The target is an ABM domain-containing protein.

Target sequence: MASGASTVYGRRVASATNIQLESVVSQVTIIAKIPAAPGQRAQLAAAMQVALDTATTEAGTRFYILHEDAVDADVLWMYEMYEDQDALAAHSGSESFKALGPAIKPFLGGRPEFTFATPIGGKGF

Starting nanobody, numbered sequentially along the chain: QLQLVESGGGLVQAGGSMRLSCAASRNADFTYMGWHRQAPGKQRELVAKIDNGGTNYADSVKGRFTISRDNTKNTVYLQMNSLKVEDTAVYYCAALDLDDIRLYWGQGTQVTVSS

Predicted complex (target, then binder):
């Protein structure tokens, strides 16, 4: 049996009526590709600053990190991680984030693409 | 203001089928649509989604549940077959509207599967 096969992924949850222990990882990752209008990536990033600032005040938002694409000068990436689905719901329903779409729309160069994922292990979370 | 309204929940016997509906209050360009659930004593979990990566399901429901959408009615569905007691939960619809780049949530609909 591999010695470390389950230790990286384990969060144990004990039921009050059941001695069976269960590891649950319920964090939520969103990876978003955000195209900028030609030449406007810096303006798009600046318009997103309010979202970056707001995320620092959210206890349930673990990561909210804006990236420039390493090659495509017209692309930003957002890496988001929430402690659970309720934290995602709180983030998405906040007044601060309701204003984000209108603020960034003038600088978008195409349709943002979103992927939802569940982290299952790794360093830093 | 966009609202998502779930319907179709209720009581069903194990082995049965049920279809949930989630209707948007206006025409919207959704880039993400998903069904999430919260069972008693458990955290809310994603069950089925349609996003840029396509249509995907949690392992616990794969082969039994089908998510689909009807763009003409601004409605997303969750068809649930071969239901198990473990499927008992409040089911929430979520959708990301590109018009304001915001994730909306419904109020939830209860599904109870009796043995």
């Amino acid at each position: 049996m591999a010695s470390g096969a389950s230790t990286v992924y384990g969060r144990r949850v004990a039921s009050a009526t059941n001695i069976q222990l269960e590891s649950v990882v319920s964090q939520v990752t969103i990876i978003a590709k955000i195209p900028a209008a030609p030449g406007q990536r810096a303006q798009l990033a600046a318009a997103m600053q309010v979202a970056l600032d707001t995320a620092t005040t959210e206890a349930g938002t673990r990561f909210y990190i804006l990236h420039e694409d390493a090659v495509d000068a017209d692309v930003l990436w957002m890496y988001e991680m929430y402690e659970d689905q309720d934290a995602l719901a709180a983030h998405s329903g906040s007044e601060s984030f309701k204003a984000l779409g209108p603020a960034i729309k003038p600088f978008l160069g195409g349709r943002p693409e979103f992927t939802f994922a569940t982290p299952i292990g790794g360093k830093g979370f | 203001q966009l609202q998502l309204v779930e319907s179709g929940g209720g009581l069903v016997q194990a082995g049965g089928s049920m279809r949930l509906s989630c209707a948007a209050s206006r025409n919207a360009d959704f880039t993400y649509m998903g069904w999430h659930r919260q069972a008693p004593g458990k955290q809310r979990e994603l069950v089925a989604k349609i996003d840029n990566g396509g249509t995907n399901y949690a392992d616990s429901v794969k082969g039994r549940f089908t998510i689909s959408r009807d763009n003409t009615k601004n409605t997303v569905y969750l068809q649930m077959n071969s239901l198990k007691v473990e499927d008992t939960a409040v089911y929430y619809c979520a959708a990301l509207d590109l018009d304001d780049i915001r994730l909306y949530w419904g109020q939830g609909t209860q599904v109870t599967v009796s043995s």

Every structure and every effect on binding described here is a computed prediction, not a measurement.

## Trial 1: positions 52 and 103

Here's my read on mutating the binder's asparagine 52 to aspartate and leucine 103 to phenylalanine: a gain in predicted affinity. In CDR2, Asp52 trades a hydrogen bond to target Glu113 for a salt bridge with target Arg111, and adds a second hydrogen bond to the target's Phe114 backbone. In CDR3, Phe103 covers target Leu88, Ser92 and Phe116 as leucine did, with a larger surface. Either change could outweigh the lost salt bridge between binder Asp99 and target Lys105. Both enter the working design.

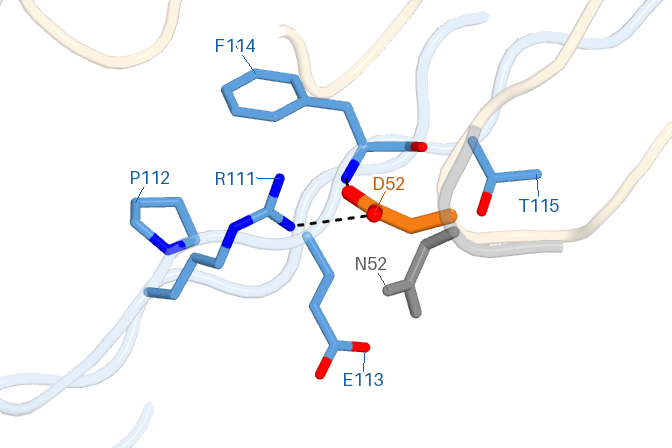
Asparagine 52 to aspartate beside target Arg111 through Thr115, with the old side chain gray, the new one orange and target residues blue. Only one of the repeated predictions is pictured each time, with dashes for its possible hydrogen bonds; the text follows the consensus of the predictions, so the two can differ.

## Trial 2: positions 98 and 102

With leucine 98 to alanine and arginine 102 to glutamine, modelled affinity comes out ahead of the working design. The arginine held a positive charge near target Lys98, whereas neutral Gln102 still rests against that lysine and hydrogen-bonds to its backbone. Also in CDR3, binder Ala98 retains contact with target Arg111 but no longer reaches Pro112 or Phe114. Relief of repulsion is a plausible explanation, though neither mutation is tested alone. Both are carried forward.

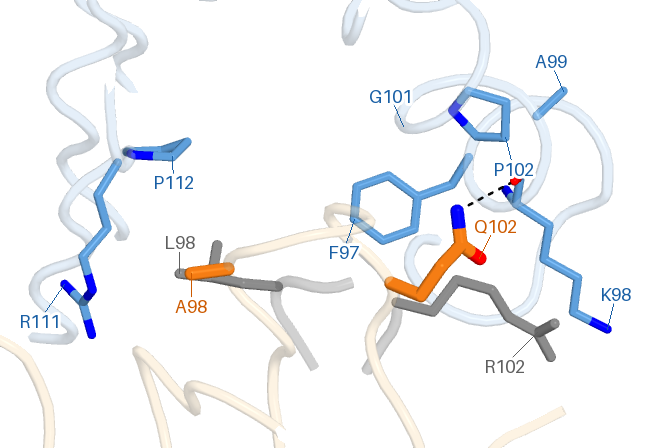
Arginine 102 to glutamine and leucine 98 to alanine, with target Lys98, Gly101, Arg111 and Pro112.

## Trial 3: positions 52 and 102

For aspartate 52 to tyrosine with glutamine 102 to tyrosine, predicted binding is far lower. Bulky rings replace the acid paired with target Arg111 and the amide bonded to the target's Lys98 backbone. The variant cannot be placed reliably on the target, so its new contacts are unknown. Neither mutation is kept.

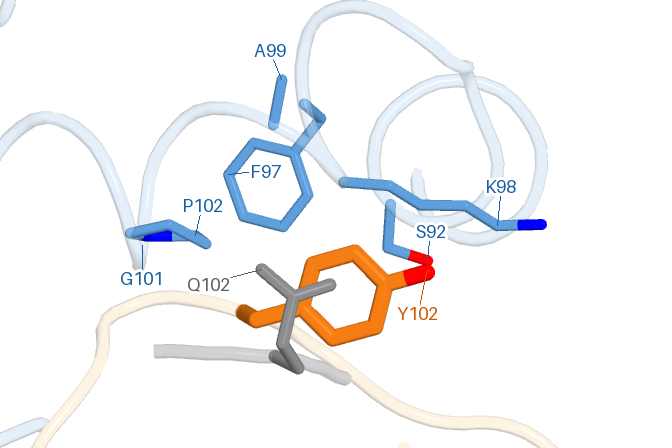
Glutamine 102 to tyrosine near target Phe97, Lys98 and Gly101.

## Trial 4: positions 30 and 52

My read on phenylalanine 30 to tyrosine with aspartate 52 to serine is a large loss in expected affinity. Both original residues engage target Arg111, Phe30 in CDR1 through a backbone hydrogen bond and Asp52 through its charge. Serine cannot supply that charge, which may matter, but the modelled complex is too uncertain to show a cause. The working design stands.

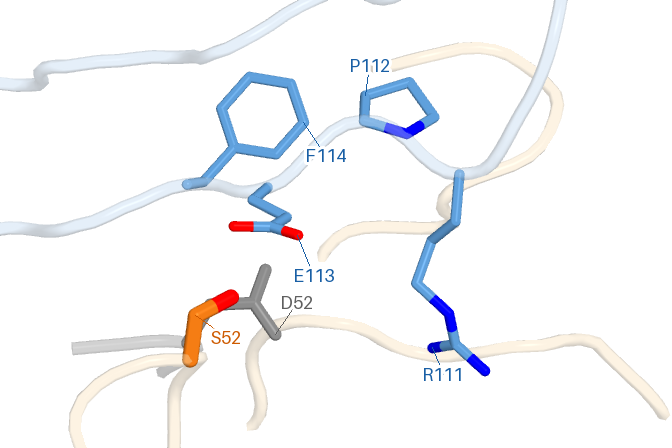
Aspartate 52 to serine beside target Arg111 through Phe114.

## Trial 5: positions 32 and 52

The computed affinity of the variant with tyrosine 32 to arginine and aspartate 52 to lysine falls far behind the working design. The binder sits differently on the target. Arg32 lies near the like charge of target Arg111, whereas the tyrosine leaned on target Phe116, and Lys52 finds no lasting partner. Two added positive charges probably suit this arginine-bearing patch poorly, and both are dropped.

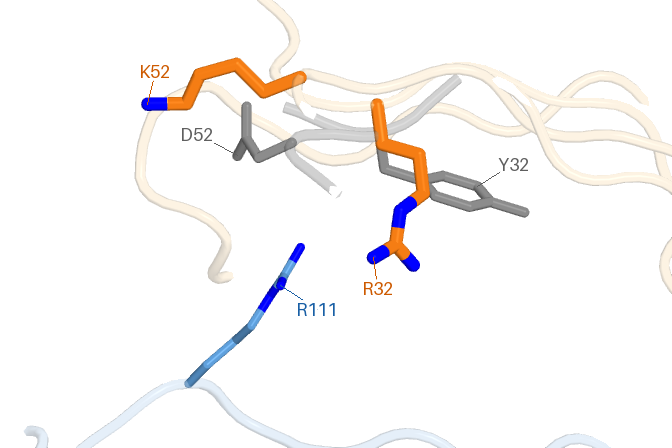
Aspartate 52 to lysine and tyrosine 32 to arginine with target Arg111, the old binder overlaid on the new pose.

## Trial 6: position 29

For aspartate 29 to tryptophan, modelled binding is lower. This CDR1 position still touches target Arg111 but can no longer form a salt bridge with it. Binder Asp52 also loses its bridge to that arginine, while binder Asp99 gains one. The single mutation suggests that a large ring does not make up for charge here, and Asp29 stays.

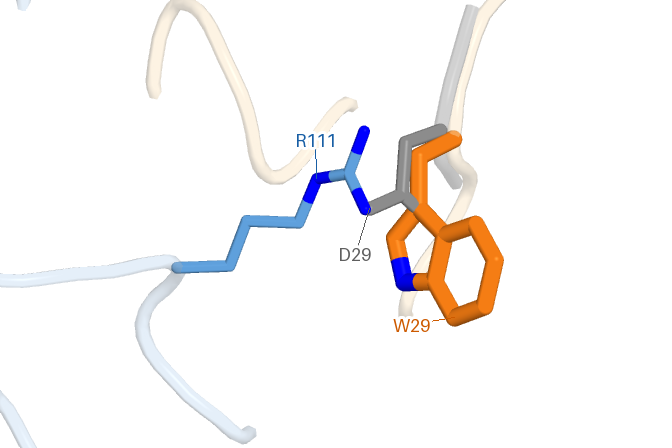
Aspartate 29 to tryptophan against target Arg111.

## Trial 7: positions 29 and 53

I read aspartate 29 to isoleucine with glycine 53 to asparagine as a large predicted loss in affinity. Ile29 gives up both the salt bridge and the packing with target Arg111. In CDR2, Asn53 settles against target Thr115, which glycine only grazed. The missing charge fits the previous trial, although replacing a flexible glycine could also strain the loop. Both mutations are set aside.

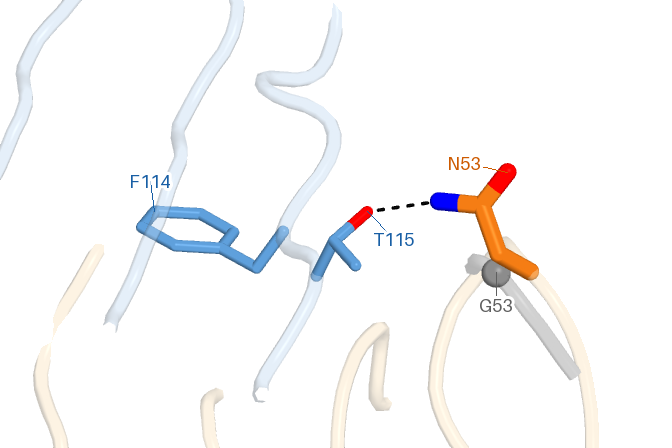
Glycine 53 to asparagine next to target Phe114 and Thr115.

## Trial 8: positions 32 and 56

Set against the working design, tyrosine 32 to phenylalanine with asparagine 56 to serine comes out ahead in predicted affinity. Phe32 keeps the ring contact with target Phe116, so the hydroxyl appears dispensable. Binder position 56, in CDR2, has no consistent target contact before or after. The framework's His36 gains packing against target Gln85, but the contacts do not reveal which mutation helps. Both join the working design.

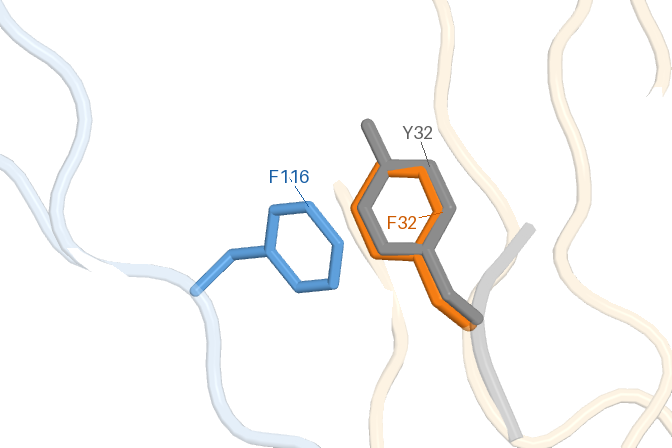
Tyrosine 32 to phenylalanine beside target Phe116.

## Trial 9: positions 29 and 32

For aspartate 29 to tryptophan with phenylalanine 32 to tyrosine, expected binding is lower. Target Arg111 again loses its salt bridges to binder positions 29 and 52 and picks up binder Asp99. Tyr32 still meets target Phe116, though binder His36 loses its packing against target Gln85. The resemblance to trial 6 suggests that the tryptophan accounts for much of the loss. Neither mutation is adopted.

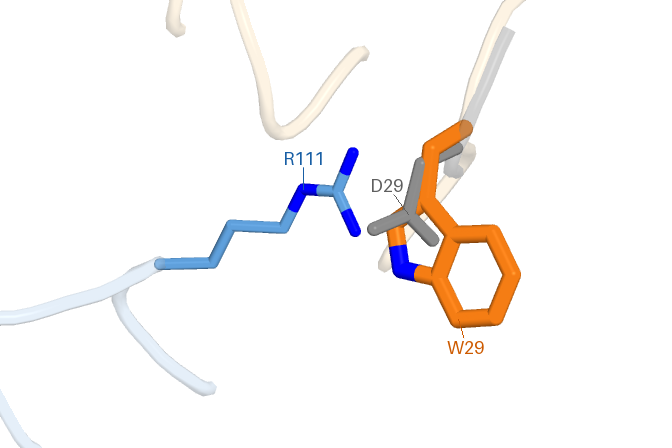
Aspartate 29 to tryptophan next to target Arg111.

## Trial 10: position 29

My read on aspartate 29 to tryptophan alone, now with Phe32 in place, is a loss in computed affinity. Trp29 lies against target Arg111 without the aspartate's salt bridge, and binder Phe30 loses its backbone hydrogen bond to the same arginine. This time the bridge from binder Asp52 survives, which suggests that Asp29 is valuable in itself. It is retained.

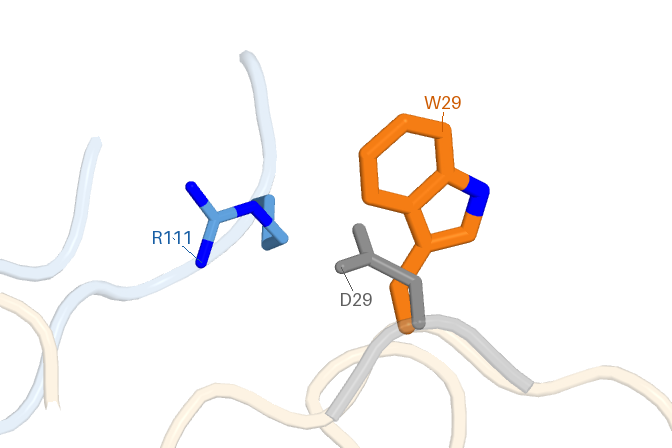
Aspartate 29 to tryptophan, shown with target Arg111.

## Trial 11: positions 31 and 52

With threonine 31 to aspartate and aspartate 52 to asparagine, modelled affinity comes out far behind the working design. The pair effectively moves a negative charge from CDR2 to CDR1. Asp31 pairs with target Arg111 but gives up threonine's packing and hydrogen bond at target Phe114, while Asn52 keeps only a hydrogen bond to that residue's backbone. Where the acid sits seems to matter, since net charge is unchanged. Both mutations are discarded.

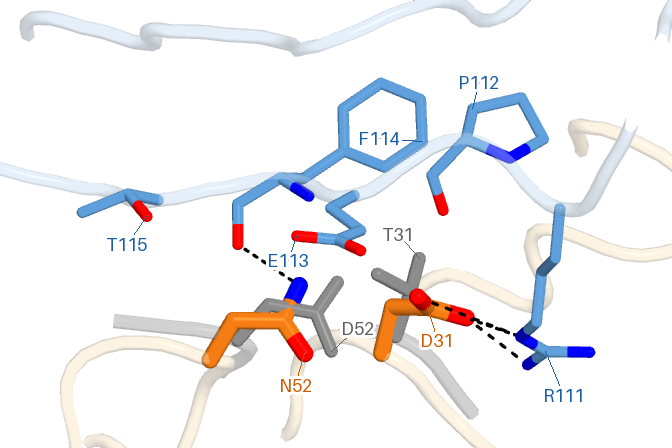
Aspartate 52 to asparagine and threonine 31 to aspartate along target Arg111 through Thr115.

## Trial 12: positions 31 and 32

For threonine 31 to aspartate with phenylalanine 32 to tyrosine, predicted binding is much lower. Asp31 again leaves target Phe114 for Arg111, now with binder Asp52 present, and binder Asp99 bridges to that arginine too. Tyr32 maintains the contact with target Phe116. I infer that more acids around the arginine cannot replace threonine's hold on the target strand, though the tyrosine may contribute. The working design is unchanged.

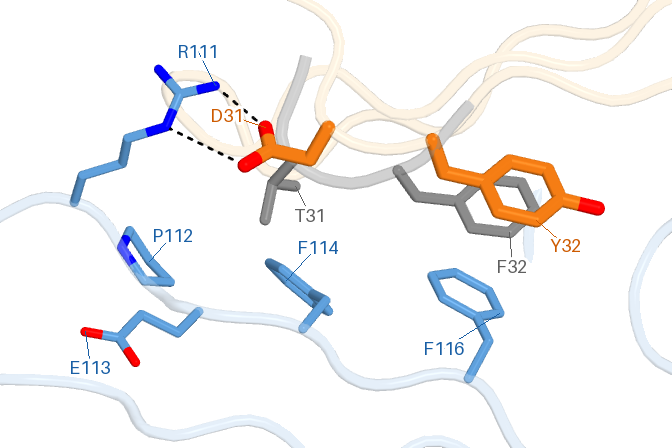
Threonine 31 to aspartate and phenylalanine 32 to tyrosine near target Arg111, Phe114 and Phe116.

## Trial 13: positions 31 and 51

Here's my read on threonine 31 to serine with aspartate 51 to leucine: a large drop in expected affinity. Ser31 only brushes target Phe114, which threonine held closely. Leu51 touches target Phe116 but lacks aspartate's hydrogen bond to its backbone. Binder Lys49 and Asp52 each lose a hydrogen bond to the same strand, suggesting that this polar network loosens as a unit. Neither mutation goes forward.

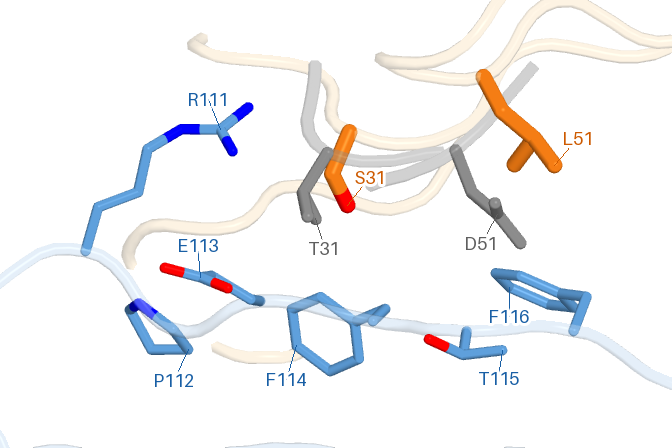
Threonine 31 to serine and aspartate 51 to leucine along target Arg111 through Phe116.

## Trial 14: positions 29 and 101

The variant with aspartate 29 to glutamine and isoleucine 101 to histidine trails the working design by a wide margin in computed affinity. It removes an acid facing target Arg111 and puts a polar ring where CDR3's isoleucine lay against target Gly101 and Pro102's distant neighbour in sequence, Pro112. No dependable binding arrangement emerges, so the effects cannot be separated. Both original residues stay.

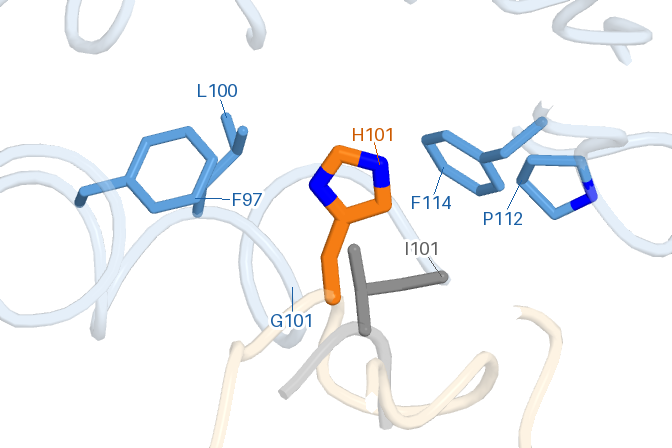
Isoleucine 101 to histidine among target Phe97, Gly101, Pro112 and Phe114.

## Trial 15: positions 31 and 96

For threonine 31 to methionine with leucine 96 to lysine, modelled binding is far lower. Both original side chains press against target Phe114. Methionine lacks threonine's hydroxyl, and lysine would bring a charge to a hydrophobic contact. Either could be costly, but the binder's placement is too uncertain to confirm this. The pair is dropped.

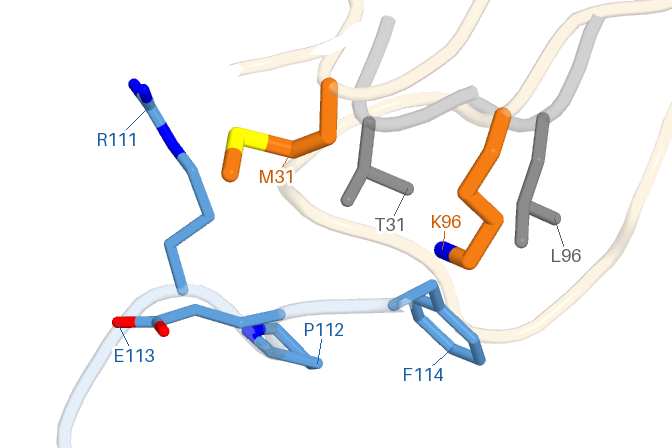
Threonine 31 to methionine and leucine 96 to lysine beside target Arg111 through Phe114.

## Trial 16: position 33

I read methionine 33 to isoleucine as a gain in predicted affinity. Neither side chain at this CDR1 position makes a persistent contact with the target, so the contacts do not explain the result. The branched isoleucine might steady the neighbouring binder residues Thr31 and Phe32, but that is conjecture. Ile33 enters the working design.

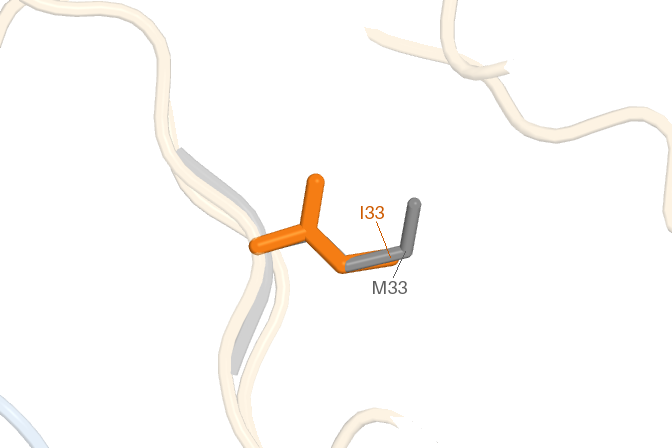
Methionine 33 to isoleucine, with no target residue near enough to draw.

## Trial 17: positions 96 and 103

With leucine 96 to tyrosine and phenylalanine 103 to serine, expected affinity comes out far behind the working design. Tyr96 contacts target Phe116 in place of Phe114. Ser103 hydrogen-bonds to target Ser92 but gives up the ring's packing across target Leu88, Ser92 and Phe116. A new polar bond probably cannot repay the lost hydrophobic coverage. Neither mutation is kept.

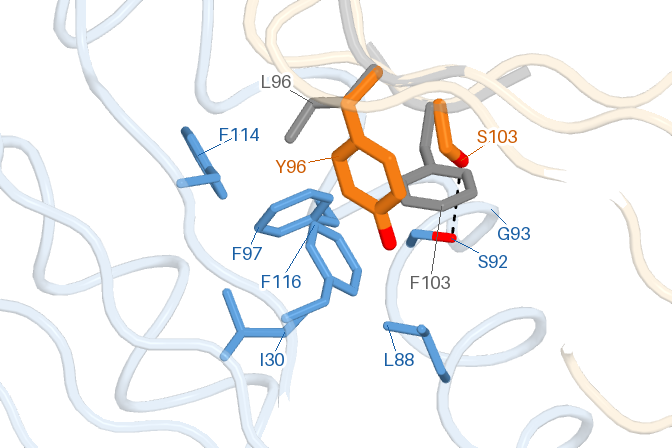
Leucine 96 to tyrosine and phenylalanine 103 to serine near target Leu88, Ser92, Phe114 and Phe116.

## Trial 18: positions 51 and 102

For aspartate 51 to histidine with glutamine 102 to tyrosine, computed binding is much lower. Rings replace two side chains that hydrogen-bond to the target backbone, at Phe116 and Lys98 respectively, and no trustworthy complex results. Tyr102 also appears in trial 3, but both times alongside the loss of a CDR2 aspartate, so its own effect is unresolved. The working design stands.

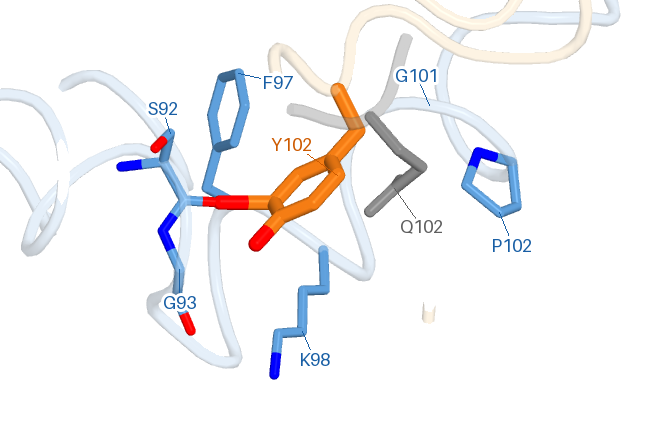
Glutamine 102 to tyrosine near target Ser92, Phe97, Lys98 and Gly101.

## The resulting design and what the target favors

The best design overall comes from trial 16 and is predicted to bind far better than the starting nanobody. Its new residues are Phe32, Ile33, Asp52, Ser56, Ala98, Gln102 and Phe103.

Final sequence: QLQLVESGGGLVQAGGSMRLSCAASRNADFTFIGWHRQAPGKQRELVAKIDDGGTSYADSVKGRFTISRDNTKNTVYLQMNSLKVEDTAVYYCAALDADDIQFYWGQGTQVTVSS

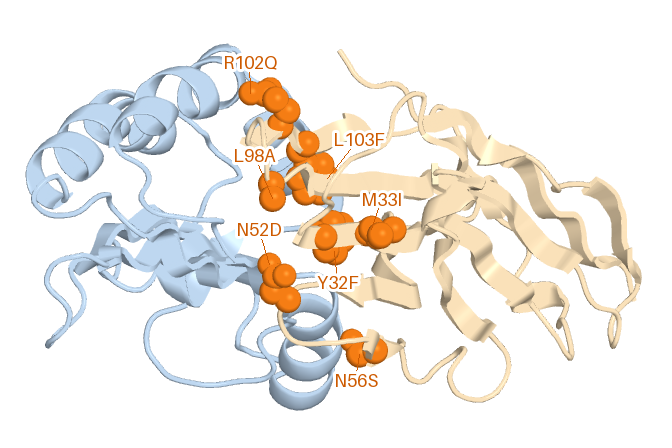
The whole final complex, with the target pale blue, the binder pale orange and side chains that differ from the start as orange spheres.

The predictions favor a binder that holds the target strand from Glu113 to Phe116 through hydrogen bonds to its backbone. Binder Thr31 and Asp52 bond to target Phe114, binder Gly53 to target Thr115, and binder Lys49 and Asp51 to target Phe116. Beside that strand, acids at binder positions 29 and 52 pair with target Arg111. The evidence is cleanest for Asp29, since the other interface positions are only ever mutated in pairs, if at all.

Around this polar core, the predictions favor hydrophobic side chains: binder Leu96 on target Phe114, binder Phe32 on target Phe116, binder Phe103 across target Leu88, Ser92 and Phe116, and binder Ile101 against target Gly101 and Pro112. Neutral Gln102 appears to suit the space beside target Lys98, and alanine suffices at binder position 98. The framework's His36, Arg44 and Trp105 meet the target helix at Gln85 and Ala89 and remain untested.

The predictions argue against removing the acids at binder positions 29, 51 and 52, or trading Thr31 for another acid. They also disfavor variants that place positive charge near target Arg111 or Lys98, or polar side chains at binder positions 96, 101 and 103.